Student: The target is a bacterial rubrerythrin diiron-binding domain-containing protein. The site is mostly helical and crowded with charges of both signs, with a few hydrophobic side chains among them. How does a 71-residue minibinder satisfy both?

Target: MTIWIRKGDIMVECSKTVLDAIELGMDEEKKASDFYADAAAKLPEGSGKALFSQLSEFELGHYKALAELKSSLTGDSCYITYESALLEPAGVEGGPVKLDGDVQKTILDILTIGIRNEKKAGQAYRELAAEIEDPNGVAMFEKMAKEEGQHARILEDQLYDVKNRGELVWGD

Starting binder: SKEEEDKKWDILFELWDLEAALGKRRLKVIKEMKENPSEESEKAFEALNKMLKIVDKAFNDTFKARRKLRQ

Folding the sequences together gives this model.
Amino acid sequence: MTIWIRKGDIMVECSKTVLDAIELGMDEEKKASDFYADAAAKLPEGSGKALFSQLSEFELGHYKALAELKSSLTGDSCYITYESALLEPAGVEGGPVKLDGDVQKTILDILTIGIRNEKKAGQAYRELAAEIEDPNGVAMFEKMAKEEGQHARILEDQLYDVKNRGELVWGD
Amino acid sequence: SKEEEDKKWDILFELWDLEAALGKRRLKVIKEMKENPSEESEKAFEALNKMLKIVDKAFNDTFKARRKLRQ
Repeated sequence: MTIWIRKGDIMVECSKTVLDAIELGMDEEKKASDFYADAAAKLPEGSGKALFSQLSEFELGHYKALAELKSSLTGDSCYITYESALLEPAGVEGGPVKLDGDVQKTILDILTIGIRNEKKAGQAYRELAAEIEDPNGVAMFEKMAKEEGQHARILEDQLYDVKNRGELVWGD
Repeated sequence: SKEEEDKKWDILFELWDLEAALGKRRLKVIKEMKENPSEESEKAFEALNKMLKIVDKAFNDTFKARRKLRQ
């Protein structure tokens, strides 16, 4: 709510607000990683378990990137160049996998929650990018926002296939 | 029923689109407030926050209603 501030005070208050947003983002990414790991653990082999394991690793990559940024900002007050992620939403090239009814229902709930979380994360990163001045910080958060958008689109495509065909396109 | 469940899915998809549109507008207001704070932009920001909260509740309620249909 108090993220907009007077231009004369932006650097001091933006730095504090940005660190708070980074810490919140780390918490949310860890929760997302745990959510997908728990989802993968509930699912039987051959049921698209790998999709959720991969998403868990992607979100853990975001957590680690934010932790590295936090450390850099508190240590030498510099933004970092965001280079890496374990960010292949990876075209796993398995053919469609038919799902039984109970597994299908579980996956529909997981996908619905995941899509919502990915969309919210993307919006939060776009808003954070809009509030900072440092070009490396802007580039980092815009890239993370795009990555979350890609995750949402992948999950939406899977949702369509599971909902309408009882099939996962993402093989194990 | 499948027809009732499909209606809930349609509502969820529409709520996602509405949430995205409101989020885009809020992003514009954030940029406006950063560059040129005003009472009008503050009121717009607060109104968008309230709208997004209502959409969030509607989404959660619709999601729960859909899950009950399969029980």

Tutor: All structures and binding effects here are computed, not measured. The binder's first helix lays W9, F13 and W16 over the patch around target L159, then runs on toward target E127 and E133. Its second helix sets F59 and F63 near target T112, and three arginines around target D109.

Student: Does F13K/F59L gain or lose affinity against the start?

Tutor: It is predicted to lose a great deal. Binder F13 leaves target L159, and F59 leaves T112 and R116. In a different pose, K13 meets target L86 and E88, and L59 meets R153. The two rings may help hold the original placement.

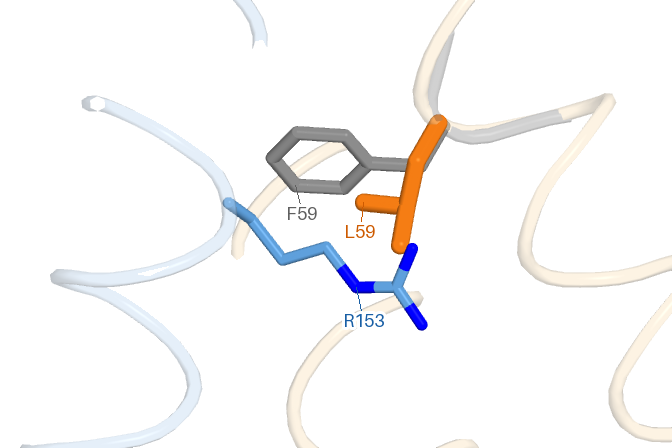
F59L with target R153, the old binder laid onto the new pose; old side chains are gray, new ones orange and target residues blue. Only one of the repeated predictions is pictured each time, with dashes for its possible hydrogen bonds; some don't hold up in repeat predictions, and the text doesn't count them.

Student: Does R26P/E46Q outperform the start?

Tutor: No, it is predicted to do far worse, with no reliable placement. Binder R26 loses its salt bridge to target E127, and proline probably disrupts the helix too. Binder E46 had no steady contact.

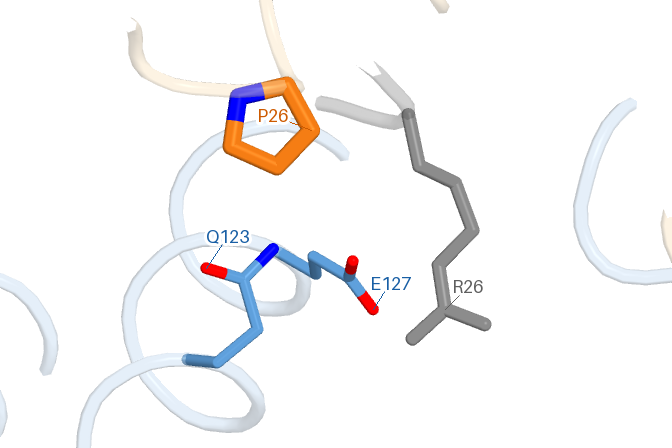
R26P laid onto the earlier pose, with target Q123 and E127.

Student: Will K24R/L27I engage the target more strongly?

Tutor: Much less strongly, by prediction. Binder position 24 only grazes target Q123 either way, while 27 moves from R126 and E127 to Q123 and R126. Binder K34 loses its salt bridge to target E133 but gains a hydrogen bond to the I132 backbone. These modest shifts hardly explain so large a drop.

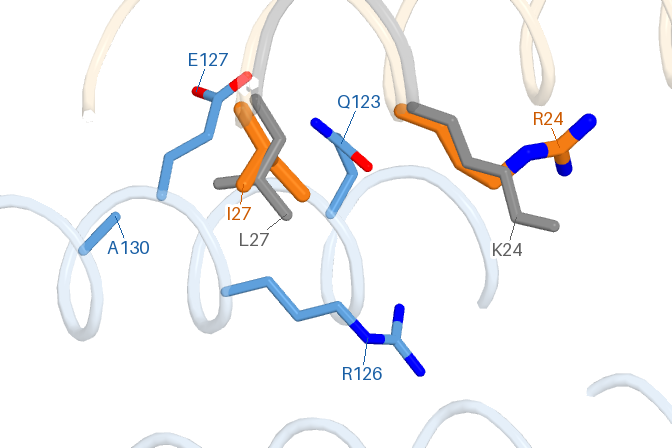
L27I and K24R with target Q123, R126, E127 and A130.

Student: Is binding worse or better with E35L/D56S?

Tutor: Far worse in the model. Binder position 35 has no steady contact either way, but D56 paired with target R116 and K120, and neutral serine holds neither. The pose shifts, suggesting that this acid helps locate the second helix.

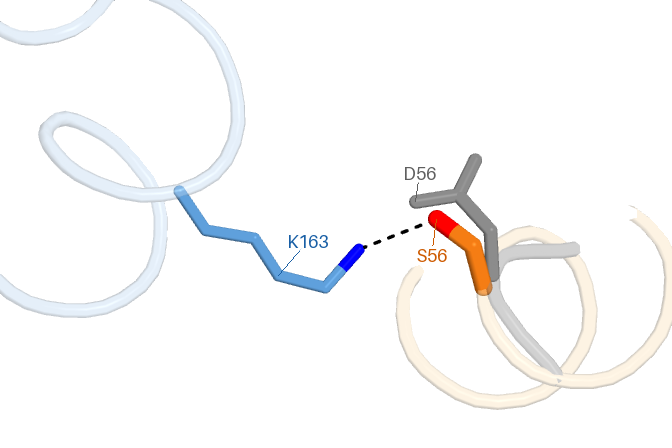
D56S with target K163, the old binder laid onto the new pose.

Student: What does K34R/F59L do to affinity?

Tutor: Predicted affinity falls steeply, and the pose becomes uncertain. Binder K34 bonded to the target's A130 backbone and E133. Arginine keeps the charge but changes the geometry, while leucine removes the ring lying on target T112 and R116. Either could be responsible.

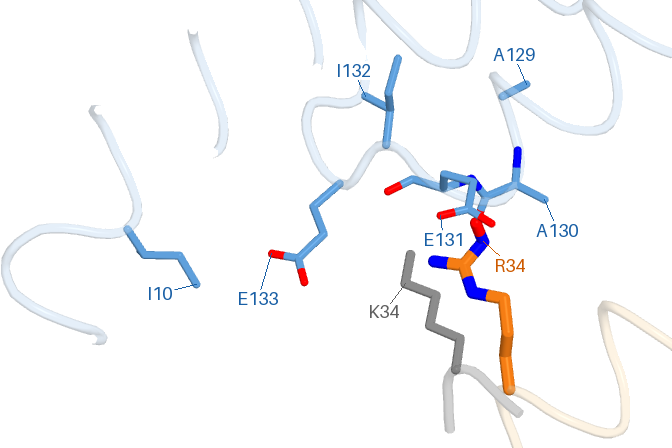
K34R with target A130, E131, I132 and E133.

Student: Does L27D/R67Y beat the best design so far?

Tutor: It falls far short in the prediction, with no dependable pose. Binder L27 rested on target R126 and E127, where aspartate may be repelled by the glutamate. Tyrosine also gives up binder R67's salt bridge to target D109.

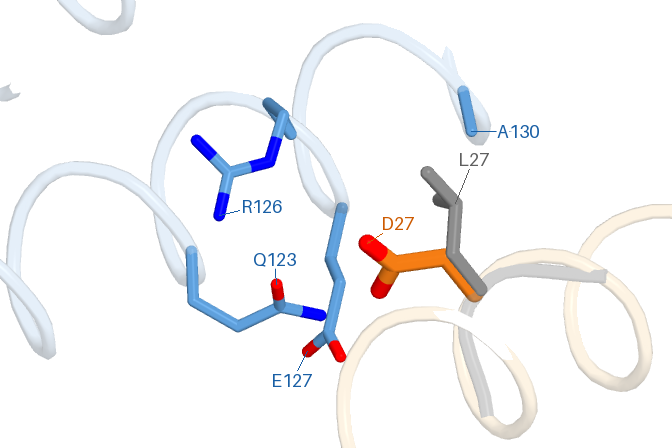
L27D laid onto the earlier pose, with target Q123, R126, E127 and A130.

Student: Will E19V/R70K bind more tightly?

Tutor: Far less tightly, as modelled, and the placement is unresolved. Valine cannot replace binder E19's salt bridge to target R116. Binder R70 reached both the target's K105 backbone and D109, which lysine's single amine may struggle to do.

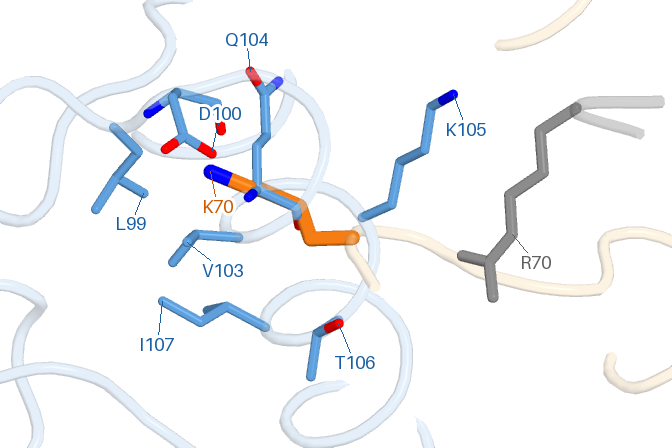
R70K laid onto the earlier pose, with target Q104, K105 and T106.

Student: Worse or better with W16Q/K31W?

Tutor: Predicted binding is worse. Binder W16 covered target T112, I115, K119 and L159, whereas glutamine only brushes that area, perhaps being too polar for it. Binder W31 keeps the contact with target A130, but K34 loses its pairing with target E133.

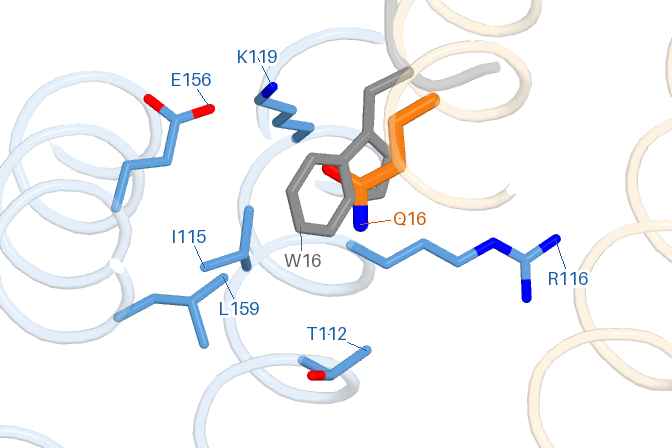
W16Q with target T112, I115, R116, K119 and L159.

Student: Does A20E/E46A gain or lose affinity?

Tutor: It gains in the prediction and becomes the best design so far, so both mutations carry forward. Binder A20 had no steady contact, while E20 just reaches target K119, plausibly adding charge attraction. Position 46 stays out of contact. Binder F13 also picks up target K163, and K34 the I132 backbone. Neither mutation can take sole credit.

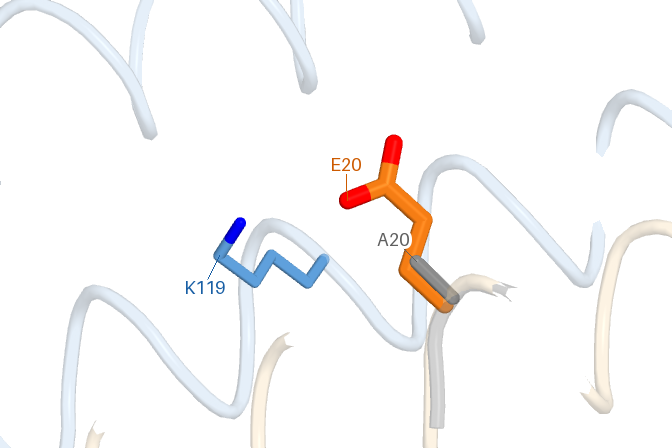
A20E with target K119.

Student: Does K8L/D10A improve on that design?

Tutor: Predicted performance is on par, so neither mutation is kept. These binder positions have no steady target contact before or after, which probably explains the indifference.

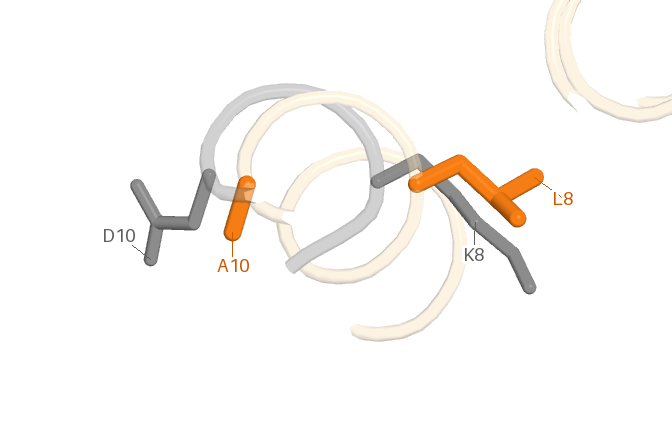
K8L and D10A, with no target residue close enough to draw.

Student: Will F59N/F63M grip more strongly?

Tutor: Much less strongly, the model says, and it finds no convincing pose. Binder F59 and F63 together covered target D109, T112, I113 and R116. Small, polar asparagine and flexible methionine probably cannot reproduce those broad, flat faces.

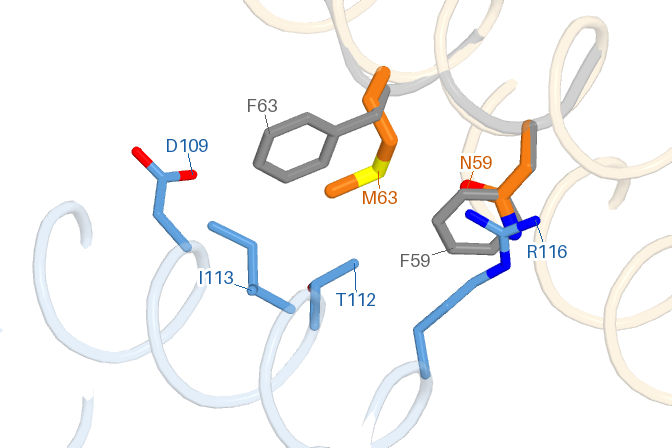
F63M and F59N laid onto the earlier pose, with target D109, T112, I113 and R116.

Student: Is E19A/F63D worse or better?

Tutor: Far worse by prediction, with no settled placement. Alanine removes the binder's E19 salt bridge to target R116. Aspartate replaces a ring lying on target D109, T112 and I113, and would put like charges side by side.

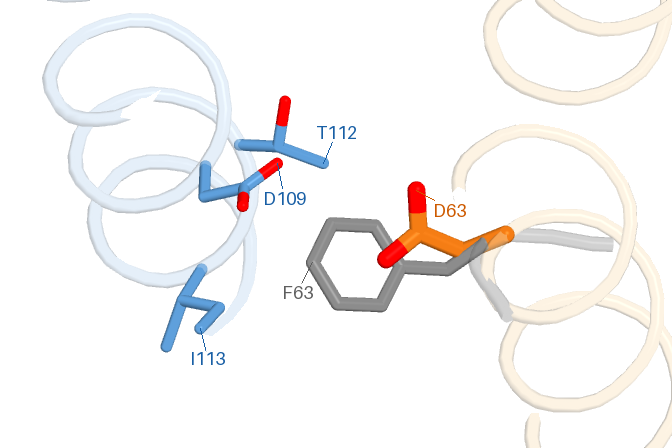
F63D laid onto the earlier pose, with target D109, T112 and I113.

Student: How does affinity change with F13I/N60H?

Tutor: The computed loss is large, and the pose is in doubt. Binder F13 touched target L159 and K163, and isoleucine, though hydrophobic, may lack the reach. Binder N60 hydrogen-bonded to target R116 in the best design so far, and histidine may not fit there.

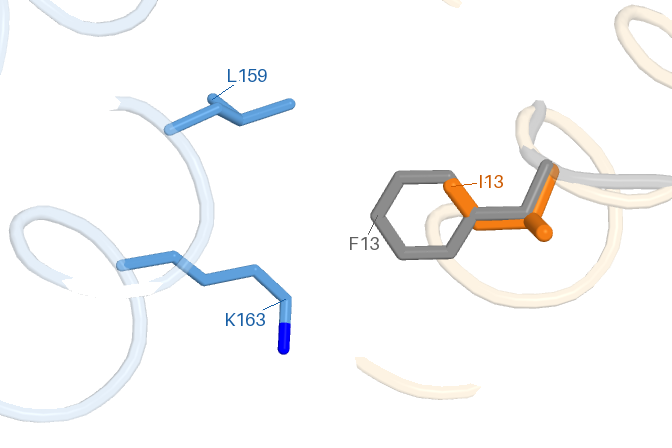
F13I laid onto the earlier pose, with target L159 and K163.

Student: Does W9Y/L27Q outperform the best design so far?

Tutor: No, it is predicted to underperform, in a different pose. Binder W9 lay against target L108, L159 and K163, while Y9 lands on I115 and K119. Binder Q27 loses leucine's hold on target R126 and E127. Changing contacts at both ends of the helix may let it move.

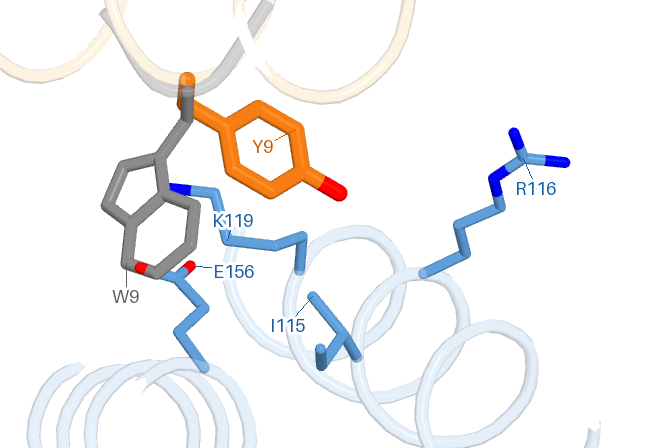
W9Y with target I115, R116, K119 and E156, the old binder laid onto the new pose.

Student: Will F13I/F59H engage more strongly?

Tutor: Far less strongly in the prediction, without a trustworthy pose. The binder loses its ring on target L159 and K163, and the one on T112 and R116 becomes smaller and more polar. Both changes plausibly weaken hydrophobic contact.

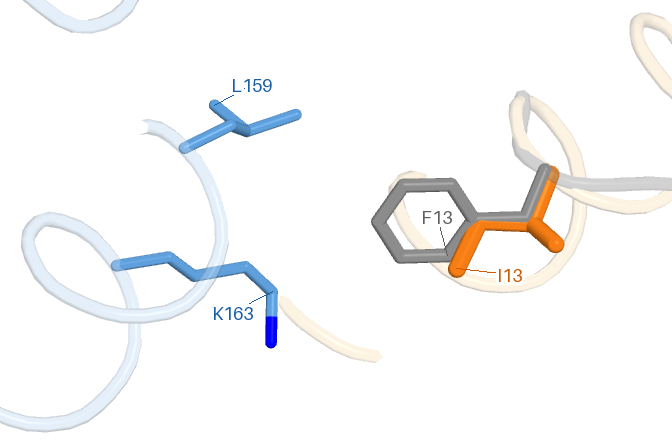
F13I laid onto the earlier pose, with target L159 and K163.

Student: Is binding worse or better with W16I/R66Y?

Tutor: Better, as predicted, and both mutations join the best design so far. Binder I16 trades tryptophan's broad contact for target R116 alone, and Y66 only skims D109, losing a salt bridge. The binder's D56 link to target K120 and N60 link to R116 go too. However, binder F13 moves from target K163 to T112, E19 meets K120, and E20 settles against K119. A smaller, still nonpolar residue at 16 may let its neighbours seat closer, though neither mutation is isolated.

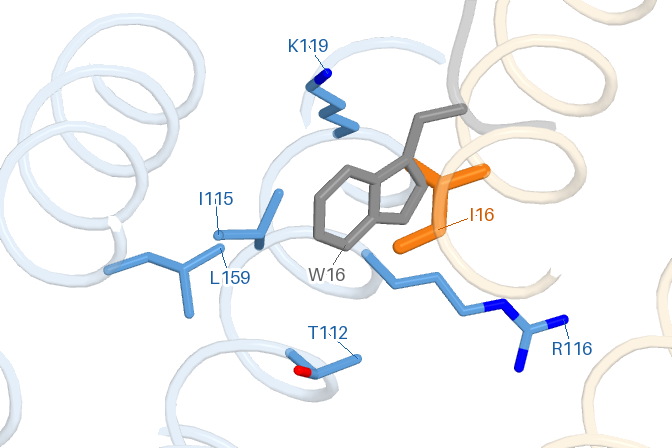
W16I with target T112, I115, R116, K119 and L159.

Student: Does W9M/R67A gain or lose affinity?

Tutor: Neither; predicted affinity is about conserved, and the pair is not kept. Binder M9 only lightly touches target L108, T112 and K163, and A67 loses D109. Binder L12 gains target T112 and F13 gains I115, perhaps compensating.

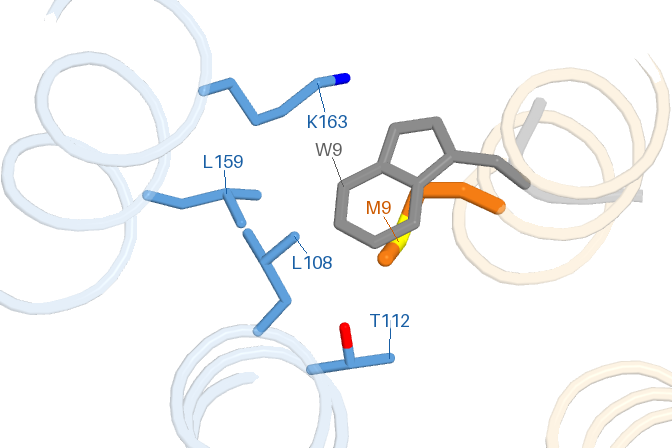
W9M with target L108, T112, L159 and K163.

Student: Does K31R/F59N surpass the best design so far?

Tutor: No, it is expected to bind far more weakly, and its placement is uncertain. Binder K31 touched target A130, and F59 lay along R116. Arginine is the milder substitution, so I suspect the missing ring.

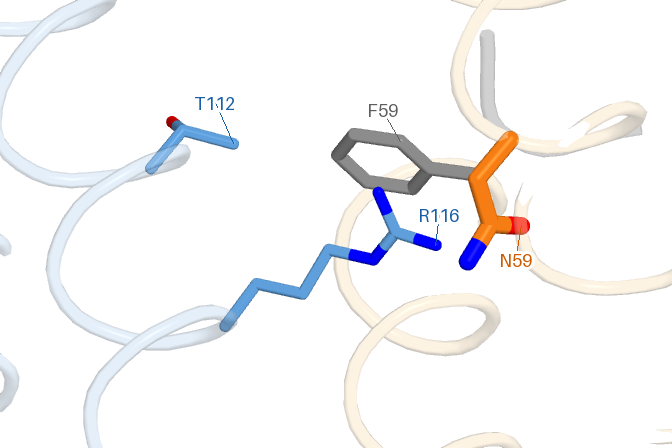
F59N laid onto the earlier pose, with target T112 and R116.

Student: Which design comes out best, and what does this target want?

Tutor: The design carrying W16I/A20E/E46A/R66Y, with a confidently modelled interface and far better predicted binding than the start.

Final binder: SKEEEDKKWDILFELIDLEEALGKRRLKVIKEMKENPSEESEKAFAALNKMLKIVDKAFNDTFKAYRKLRQ

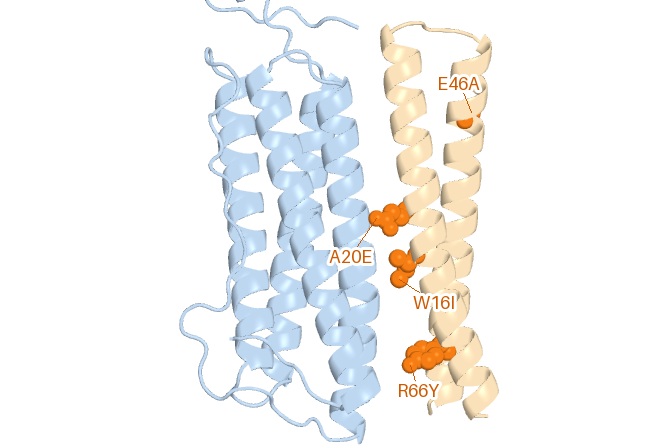
The final complex, with the target pale blue, the binder pale orange and the changed side chains as orange spheres.

Tutor: The predictions favor phenylalanines at binder 13, 59 and 63, covering target L159, R116 and I113 respectively, with leucine at 27 and room for isoleucine at 16. They favor acids at binder 19, 20 and 56 facing target R116 and K119, and bases toward the ends: R26 for target E127, K34 for E133, and R70 for D109. Binder 8 and 10 look tolerant, and W9, R66 and R67 replaceable in some combinations.

They disfavor shrinking those phenylalanines or making them polar, stripping the acids, proline within the first helix, and acids beside target D109 or E127. Since every round pairs two mutations, each single-position preference remains an inference.